Reading a minibinder for an actinomycete carrier domain, one mutation at a time

The target is a carrier domain-containing protein from Actinomycetes.
Target sequence: MTTTTPLVEQLRALPRPERRSRVEELARTEFRTALLMSEDEDVPLDQNYFDLGLTSLRVTEIKQRLEAQLGCAIDTAVLFAVPTLGRLVEYLQNEILPKLTGEATAAQPKAASTVPAGRKALVTDLLNDLYKD
The binder is an 82-residue minibinder with three helices.
Starting binder sequence: SRERLRSRMADVLLEEMRRIVRERPLSLEEADRASRRVARKFVRRFRKDLDVSPRRRYRLRRQLANALFFFFLEEQEELAAN

Predicted starting complex, target first:
Amino acid sequence: MTTTTPLVEQLRALPRPERRSRVEELARTEFRTALLMSEDEDVPLDQNYFDLGLTSLRVTEIKQRLEAQLGCAIDTAVLFAVPTLGRLVEYLQNEILPKLTGEATAAQPKAASTVPAGRKALVTDLLNDLYKD
Amino acid sequence: SRERLRSRMADVLLEEMRRIVRERPLSLEEADRASRRVARKFVRRFRKDLDVSPRRRYRLRRQLANALFFFFLEEQEELAAN
């Protein structure tokens, strides 16, 4: 169940391509602000934003602000398991936006995740990566 | 073997995280501090076993802190659902 916000009202009034662009711009603006970037600077879509300088606390604050603007919960795993702006935008466009606008969600095969199945696997992967460079 | 060492190190890290979360709920700021503290202690404890440059140790410390913060959030969500 979602809560209607002024942003959701605006999204519903837009054609679908513009809805997707608006949501992408929303996420980009949050990350640009958190990274102290100017309006002319681009946030890399495919780079791990923790490597760009964000902390876990800042990313959680971005999540909370997006949730407030969109009136619905955002899955924490989306932000932390594959921590890129591109993954977040894809999630917002394909999973969240249809819920907000009442569009039927076409079942899409989720991209196969190569994320390890558990916490121990994630930790051991980080330890293994220590020696790859 | 190096694989067994890394497995034991991961067990140590995760057990410490679970002990902290199960003691009491943490605020976001407390979870952030705990994740950074646990990561720092882990890298210091295993410094000789890791045997890498200070730059690589710092990178690992940061990566572990971010992973631990996520784990704290997940664990607290699971406890609240029960």

Carrier domains typically hold reaction intermediates on a flexible arm attached to a conserved serine. The binder's site on the target has a greasy part, including Phe50, Leu57, Phe80, Val123, Leu126, Leu127 and Leu130, and a positively charged part around Arg119 and Lys120. In the starting design, binder helix 3 supplies many of the contacts: Leu60, Phe69, Phe70 and Phe71 pack against the target, while Glu74 and Glu75 form salt bridges with target Arg119. Helix 1 adds Leu13, Leu14 and Asp11, the last paired with target Lys120. Every structure and every effect described here is computed; nothing has been measured in a laboratory.

Each candidate is compared with the parent sequence, meaning the best design so far.

1. Q: Two helix 3 residues of the binder change together, p.Arg56Lys and p.Glu77Ser. What happens?
A: Predicted affinity is about unchanged, and the parent sequence stays as it was. Arg56 hydrogen-bonds to the backbone of target Leu130, and Lys56 does the same. Glu77 only grazes target Thr76, and Ser77 makes no lasting contact. Little is lost at either position, which fits the flat result.

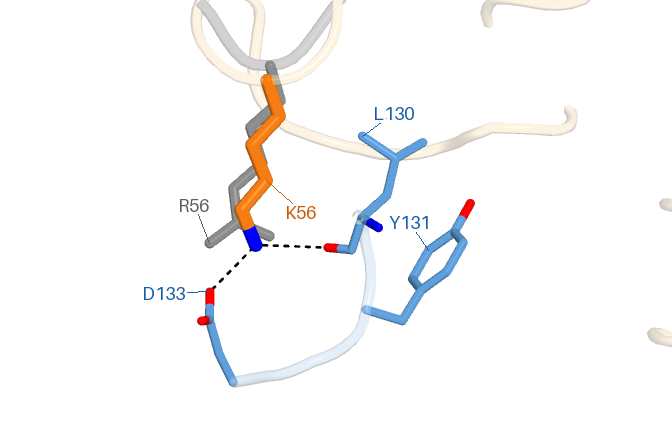
Close-up of p.Arg56Lys with target Leu130, Tyr131 and Asp133; the old side chain is gray, the new one orange and the target's residues blue. In every panel, a dashed line is a polar contact in that particular model; the text goes by what most predictions agree on, which may be fewer bonds.

2. Q: What if two greasy helix 3 positions are altered, with p.Leu60Tyr and p.Phe69Leu?
A: This pair is predicted to destabilize the complex strongly, so neither mutation is kept. In the parent sequence, Leu60 packs against target Leu126, Leu127 and Leu130, and Phe69 against Ser56 and Phe80. The model of the new complex is too uncertain to read contacts from, so the drop cannot be assigned to either change.

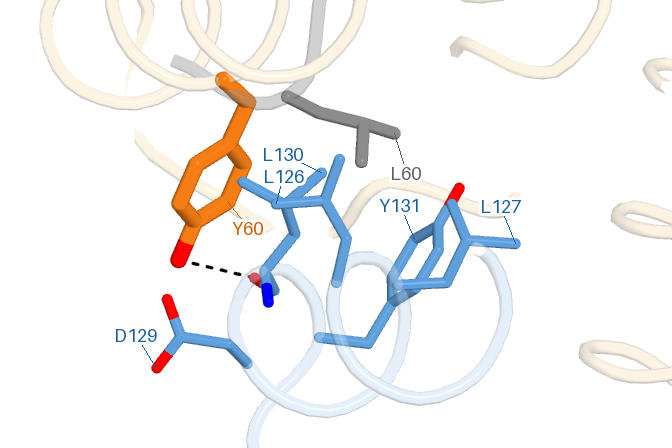
Close-up of p.Leu60Tyr with target Leu126, Leu127, Asp129, Leu130 and Tyr131.

3. Q: How does the single mutation p.Asn66His, in the middle of helix 3, fare?
A: Predicted affinity rises, and His66 enters the parent sequence. Asn66 already packs against target Phe50 and hydrogen-bonds to Ser56. His66 keeps both contacts and also reaches Thr55. The larger, aromatic ring probably covers more of this small patch while staying polar enough for the hydrogen bond.

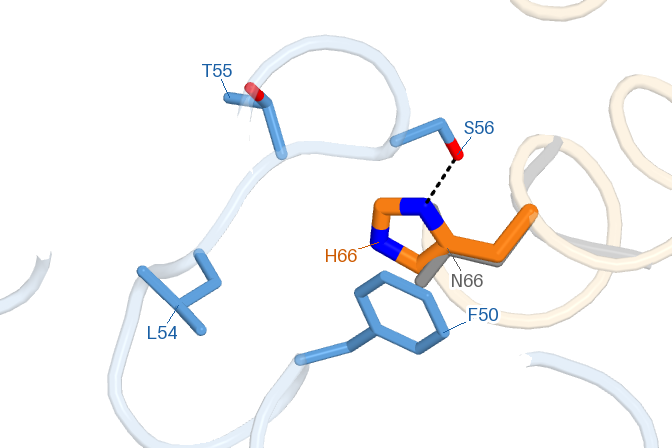
Close-up of p.Asn66His with target Phe50, Leu54, Thr55 and Ser56.

4. Q: One mutation falls in the loop before helix 3, p.Val52Arg, and another on helix 3, p.Phe69His. What is their joint effect?
A: Computed binding goes down, and both are dropped. Val52 packs against target Leu130 and Tyr131, whereas Arg52 has no stable partner. His69 still packs against Ser56 and Phe80 and gains a hydrogen bond to Thr60. Nearby, the hydrogen bonds from Leu50 to Tyr131 and from Arg56 to Leu130 disappear. A likely reason is the loss of contacts around Leu130 and Tyr131, though the share due to His69 is unknown.

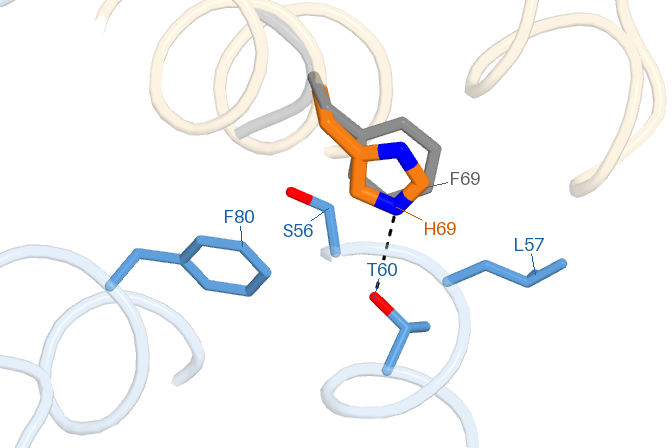
Close-up of p.Phe69His with target Ser56, Leu57, Thr60 and Phe80.

5. Q: Can more bulk help, with p.Met17Phe on helix 1 and p.Ala67Leu on helix 3?
A: Together they are predicted to stabilize the complex, and both are carried forward. Met17 scarcely meets target Arg119, while Phe17 packs against it. Ala67 has only marginal contact with Leu122 and Leu126; Leu67 packs against both and against Val123. Larger nonpolar side chains probably fill space here, but the two gains cannot be separated.

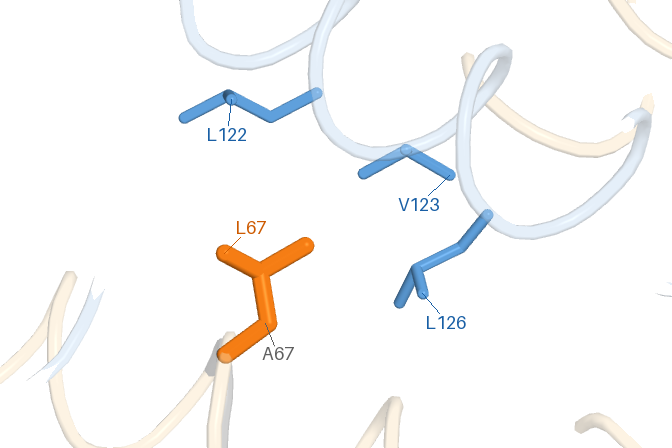
Close-up of p.Ala67Leu with target Leu122, Val123 and Leu126.

6. Q: What follows from p.Ala31Ile on helix 2 combined with p.Glu75Thr on helix 3?
A: Predicted affinity is higher, and both mutations join the parent sequence. Position 31 has no steady target contact before or after. At 75, a salt bridge with target Arg119 gives way to a hydrogen bond with the same residue. Binder Leu28 also begins packing against Leu57. These contacts do not clearly explain the gain.

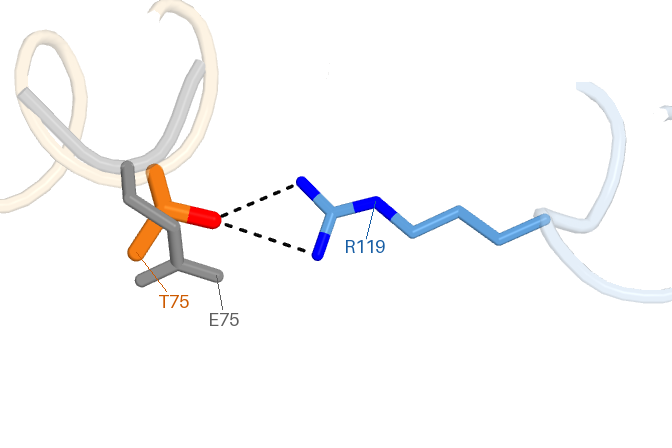
Close-up of p.Glu75Thr with target Arg119.

7. Q: Four helix 3 positions change at once: p.Arg62Ala, p.Gln63Asp, p.Phe70Tyr and p.Gln76Lys. Where does that lead?
A: Computed binding goes up, and all four are kept. Arg62 loses its hydrogen bond to the backbone of target Phe50. Asp63 packs against Leu126 as Gln63 did, Tyr70 stays packed against Thr76, Ala77 and Phe80, and position 76 touches nothing steadily in either form. Elsewhere, binder Arg59 gains a salt bridge with target Asp51, an attraction of opposite charges that may contribute. No single mutation can claim the credit.

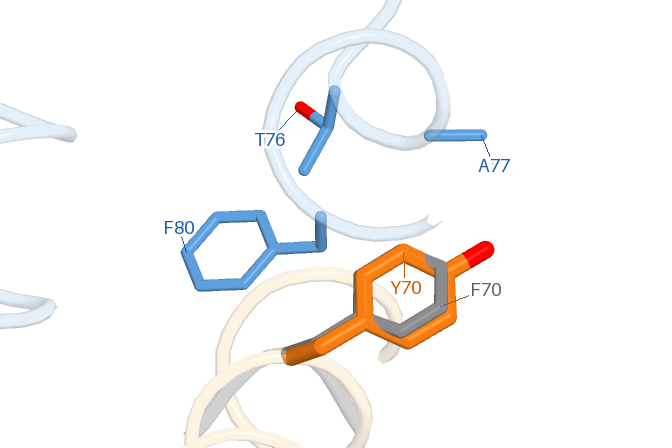
Close-up of p.Phe70Tyr with target Thr76, Ala77 and Phe80.

8. Q: How does the complex respond to p.Leu13Phe on helix 1 with p.Tyr70Leu on helix 3?
A: The pair is predicted to destabilize the complex, and the parent sequence is unchanged. Phe13 packs against target Val123 just as Leu13 does, and Leu70 keeps Tyr70's three packing partners. The visible losses lie nearby: Phe69 no longer packs against Thr60, and Thr75 drops its hydrogen bond to Arg119. Which mutation is responsible stays open.

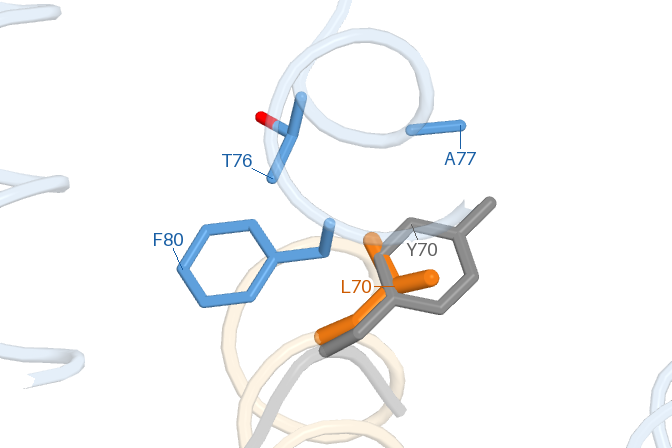
Close-up of p.Tyr70Leu with target Thr76, Ala77 and Phe80.

9. Q: What if helix 3 takes p.Leu64Tyr, p.His66Met, p.Phe71Asn and p.Glu74Trp together?
A: Predicted affinity falls sharply, and none is retained. The parent residues cover a wide area: Leu64 meets target Leu126, His66 meets Phe50 and Ser56, Phe71 meets Arg119, Leu122 and Val123, and Glu74 pairs with Arg119. No dependable model of the changed interface emerges, so the four effects cannot be told apart.

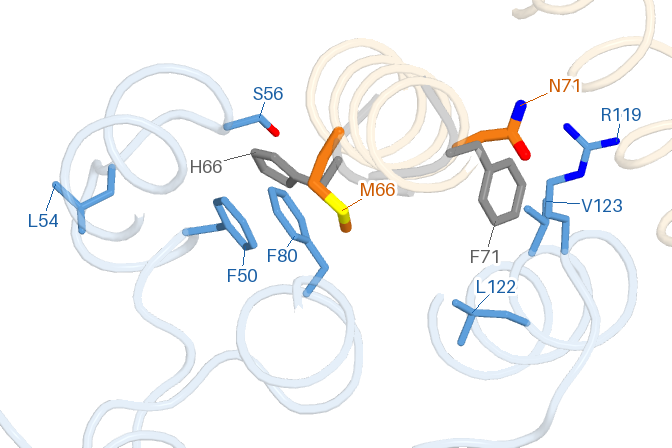
Close-up of p.His66Met and p.Phe71Asn with target Phe50, Leu54, Ser56, Phe80, Arg119, Leu122 and Val123.

10. Q: What do p.Phe17Met on helix 1 and p.Glu77Arg near the end of helix 3 do?
A: Computed binding goes down by a large margin, so both are rejected. Met17 retains only slight contact with target Arg119. Glu77 holds a salt bridge with Lys63 and a hydrogen bond to Thr76; Arg77 keeps only the latter. Leu73 also loses its packing on Thr60 and Thr76, and Glu74 its salt bridge with Arg119. Placing positive Arg77 near positive Lys63 is probably unfavorable, but Met17 may share the blame.

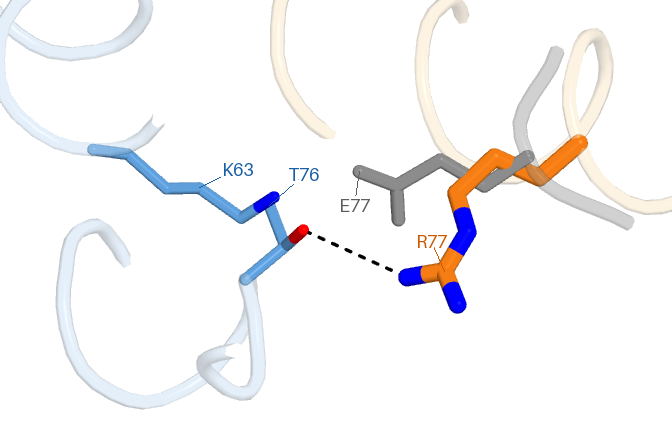
Close-up of p.Glu77Arg with target Lys63 and Thr76.

11. Q: Does the single helix 2 mutation p.Phe42His matter?
A: Hardly: predicted affinity stays about level, and the parent sequence keeps Phe42. Phe42 packs against target Leu127, and His42 has no steady contact. Binder Met9 takes up packing on Leu127, while Arg6 exchanges Tyr131 for Asn128. Those shifts may offset the lost ring.

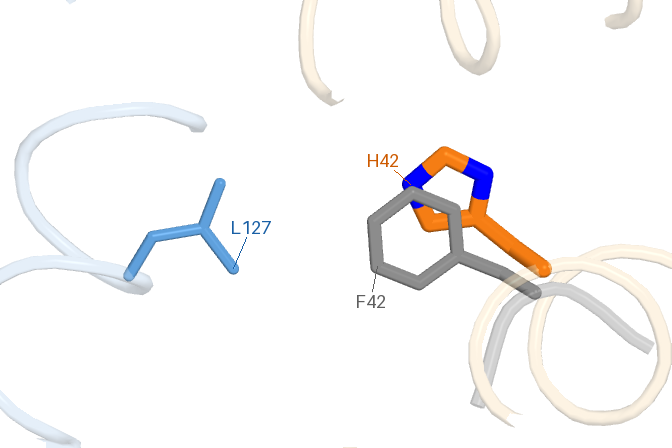
Close-up of p.Phe42His with target Leu127.

12. Q: What results from p.Leu50Tyr on helix 2 with p.Arg59Lys, p.Leu64Phe and p.Tyr70Leu on helix 3?
A: The set is predicted to destabilize the complex badly, and it is discarded. Yet many local contacts look sound. Tyr50 packs against target Leu130 and Tyr131, Lys59 keeps the salt bridge with Asp51, Phe64 adds Val123 and Leu127 to Leu126, and Leu70 packs as Tyr70 does. Phe42 and Val52 lose packing on Leu127 and Leu130, respectively. The contacts do not account for so large a fall.

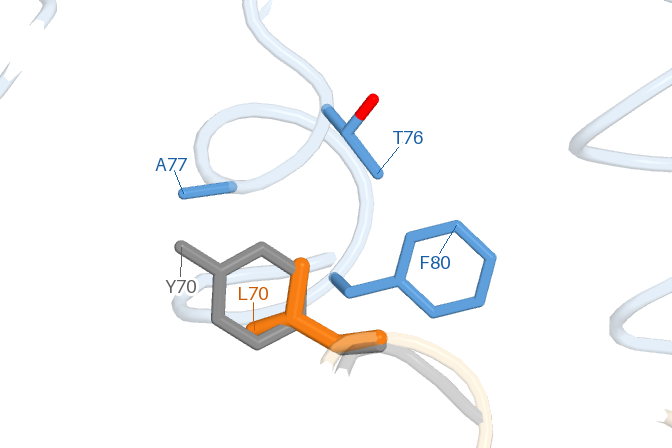
Close-up of p.Tyr70Leu with target Thr76, Ala77 and Phe80.

13. Q: What does one added hydroxyl do in p.Phe69Tyr, on helix 3?
A: Predicted affinity is lower, and Phe69 stays. Both rings pack against target Ser56, Leu57, Thr60 and Phe80, and Tyr69 even gains a hydrogen bond to Thr60. The extra polarity probably costs more in this largely greasy pocket than the new bond returns.

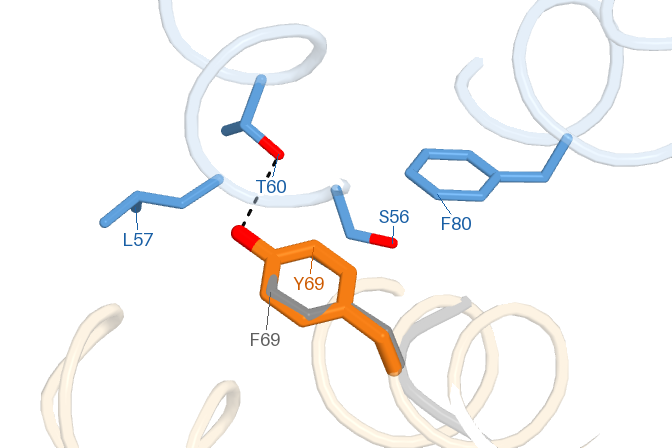
Close-up of p.Phe69Tyr with target Ser56, Leu57, Thr60 and Phe80.

14. Q: Is the charge at the start of helix 3 needed, judging by p.Arg56His alone?
A: Apparently not: computed binding is roughly the same, and the parent sequence is left alone. Arg56 forms a salt bridge with target Asp133, while His56 only skims Leu130. The lost charge pair seems to contribute little overall.

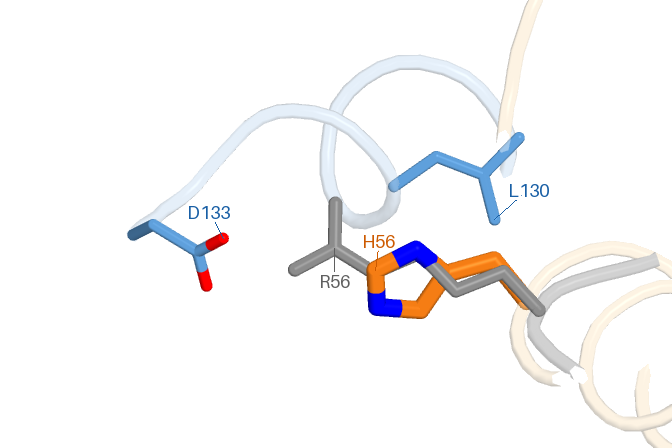
Close-up of p.Arg56His with target Leu130 and Asp133.

15. Q: How do p.Leu14Tyr on helix 1 and p.His66Met on helix 3 behave as a pair?
A: They are predicted to destabilize the complex greatly, and neither is adopted. Tyr14 packs against target Arg119 and Lys120 as Leu14 does. Met66 stays on Phe50 and adds Phe80, but cannot replace the side-chain hydrogen bond to Ser56. Ser7 also loses its hydrogen bond to Lys120. Lost polar contacts may matter, though the pair hides each share.

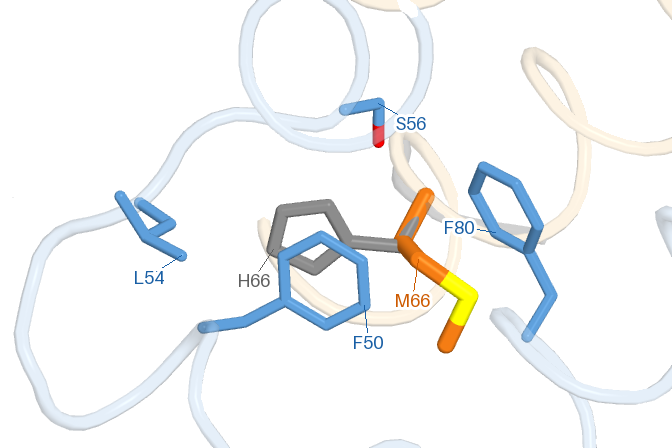
Close-up of p.His66Met with target Phe50, Leu54, Ser56 and Phe80.

16. Q: What becomes of the complex with p.Arg6Lys on helix 1 and p.Arg56His, p.Leu64Pro and p.Leu73Lys on helix 3?
A: Predicted affinity drops steeply, and all four are set aside. Before the change, Arg6 contacts target Leu127, Asn128 and Tyr131, Arg56 pairs with Asp133, Leu64 packs against Leu126, and Leu73 against Thr60 and Thr76. The new arrangement is not predicted reliably. Proline commonly disrupts helices, so Pro64 is a plausible contributor, not a proven one.

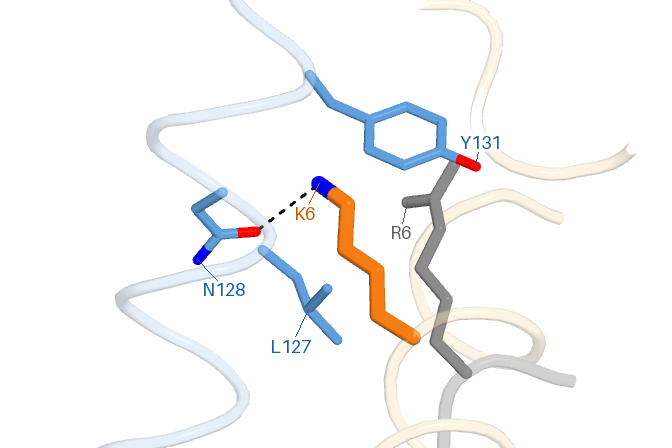
Close-up of p.Arg6Lys with target Leu127, Asn128 and Tyr131.

17. Q: What is the effect of p.Phe17Gln on helix 1, p.Lys41Gly on helix 2, and p.Arg59Lys and p.His66Asn on helix 3?
A: Computed binding goes down, and the parent sequence stands. Gln17 barely reaches target Arg119, which Phe17 packs against. Position 41 has no steady contact either way, Lys59 keeps its salt bridge with Asp51, and Asn66 keeps the contacts with Phe50 and Ser56. Weaker packing at 17 is one possible reason among four changes.

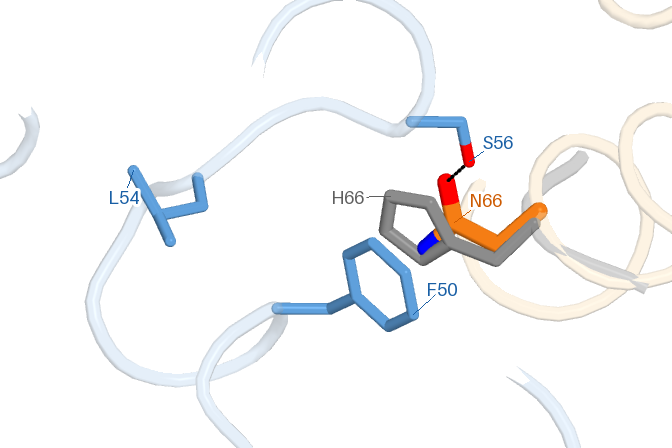
Close-up of p.His66Asn with target Phe50, Leu54 and Ser56.

18. Q: Finally, what does p.Leu14Asn do on its own, on helix 1?
A: It is predicted to destabilize the complex strongly, and Leu14 is kept. Leu14 packs against target Arg119 and Lys120, whereas Asn14 hardly meets Arg119. Binder Phe42 and Asp32 also lose their packing on Leu127 and Leu57. A shorter, polar side chain probably cannot replace leucine's greasy bulk here.

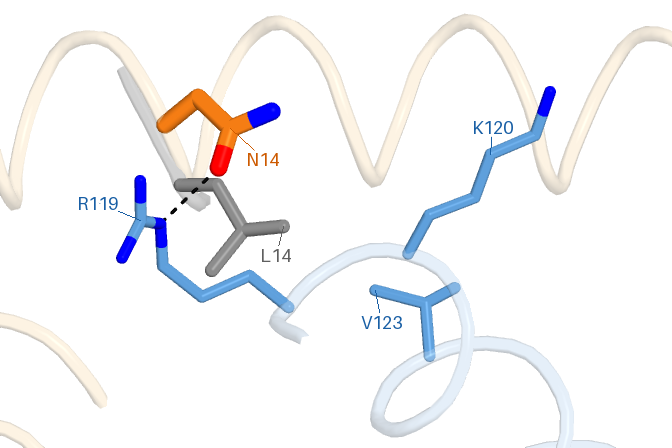
Close-up of p.Leu14Asn with target Arg119, Lys120 and Val123.

The overall best is the parent sequence established by candidate 7, with predicted affinity far higher than that of the starting design.
Final binder sequence: SRERLRSRMADVLLEEFRRIVRERPLSLEEIDRASRRVARKFVRRFRKDLDVSPRRRYRLRADLAHLLFYFFLETKEELAAN

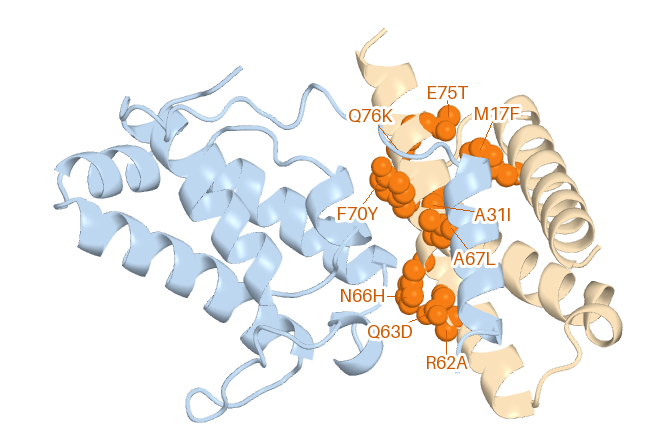
The whole final complex, with the target pale blue, the binder pale orange and the side chains that differ from the start shown as orange spheres.

Q: What does this target want from a binder?
A: The predictions favor a greasy helix 3 edged with well-placed polar groups. Position 69 wants phenylalanine: tyrosine alone lowers predicted affinity, and leucine and histidine appear only in weaker combinations. Position 14 wants leucine, since asparagine alone is costly. At 66, histidine improves on asparagine by itself, serving both Phe50 and Ser56 of the target; methionine appears only in much weaker combinations.

Other preferences are less certain because the mutations came in groups. Phenylalanine at 17 and leucine at 67 arrive together in a gain, and methionine or glutamine at 17 accompanies losses. Leucine at 60 and 64 looks worth keeping, as does tyrosine at 70, where leucine twice coincides with a loss despite unchanged packing. Near target Arg119, Lys120 and Lys63, the final design uses acidic Glu74, Asp11 and Glu77, and arginine at 77 is best avoided. Still, threonine at 75 shows that not every acid there is needed.

Positions 42 and 56 are predicted to be forgiving. The broader lesson is to judge a mutation by more than its own contacts: Tyr69 gains a hydrogen bond and still scores as a loss.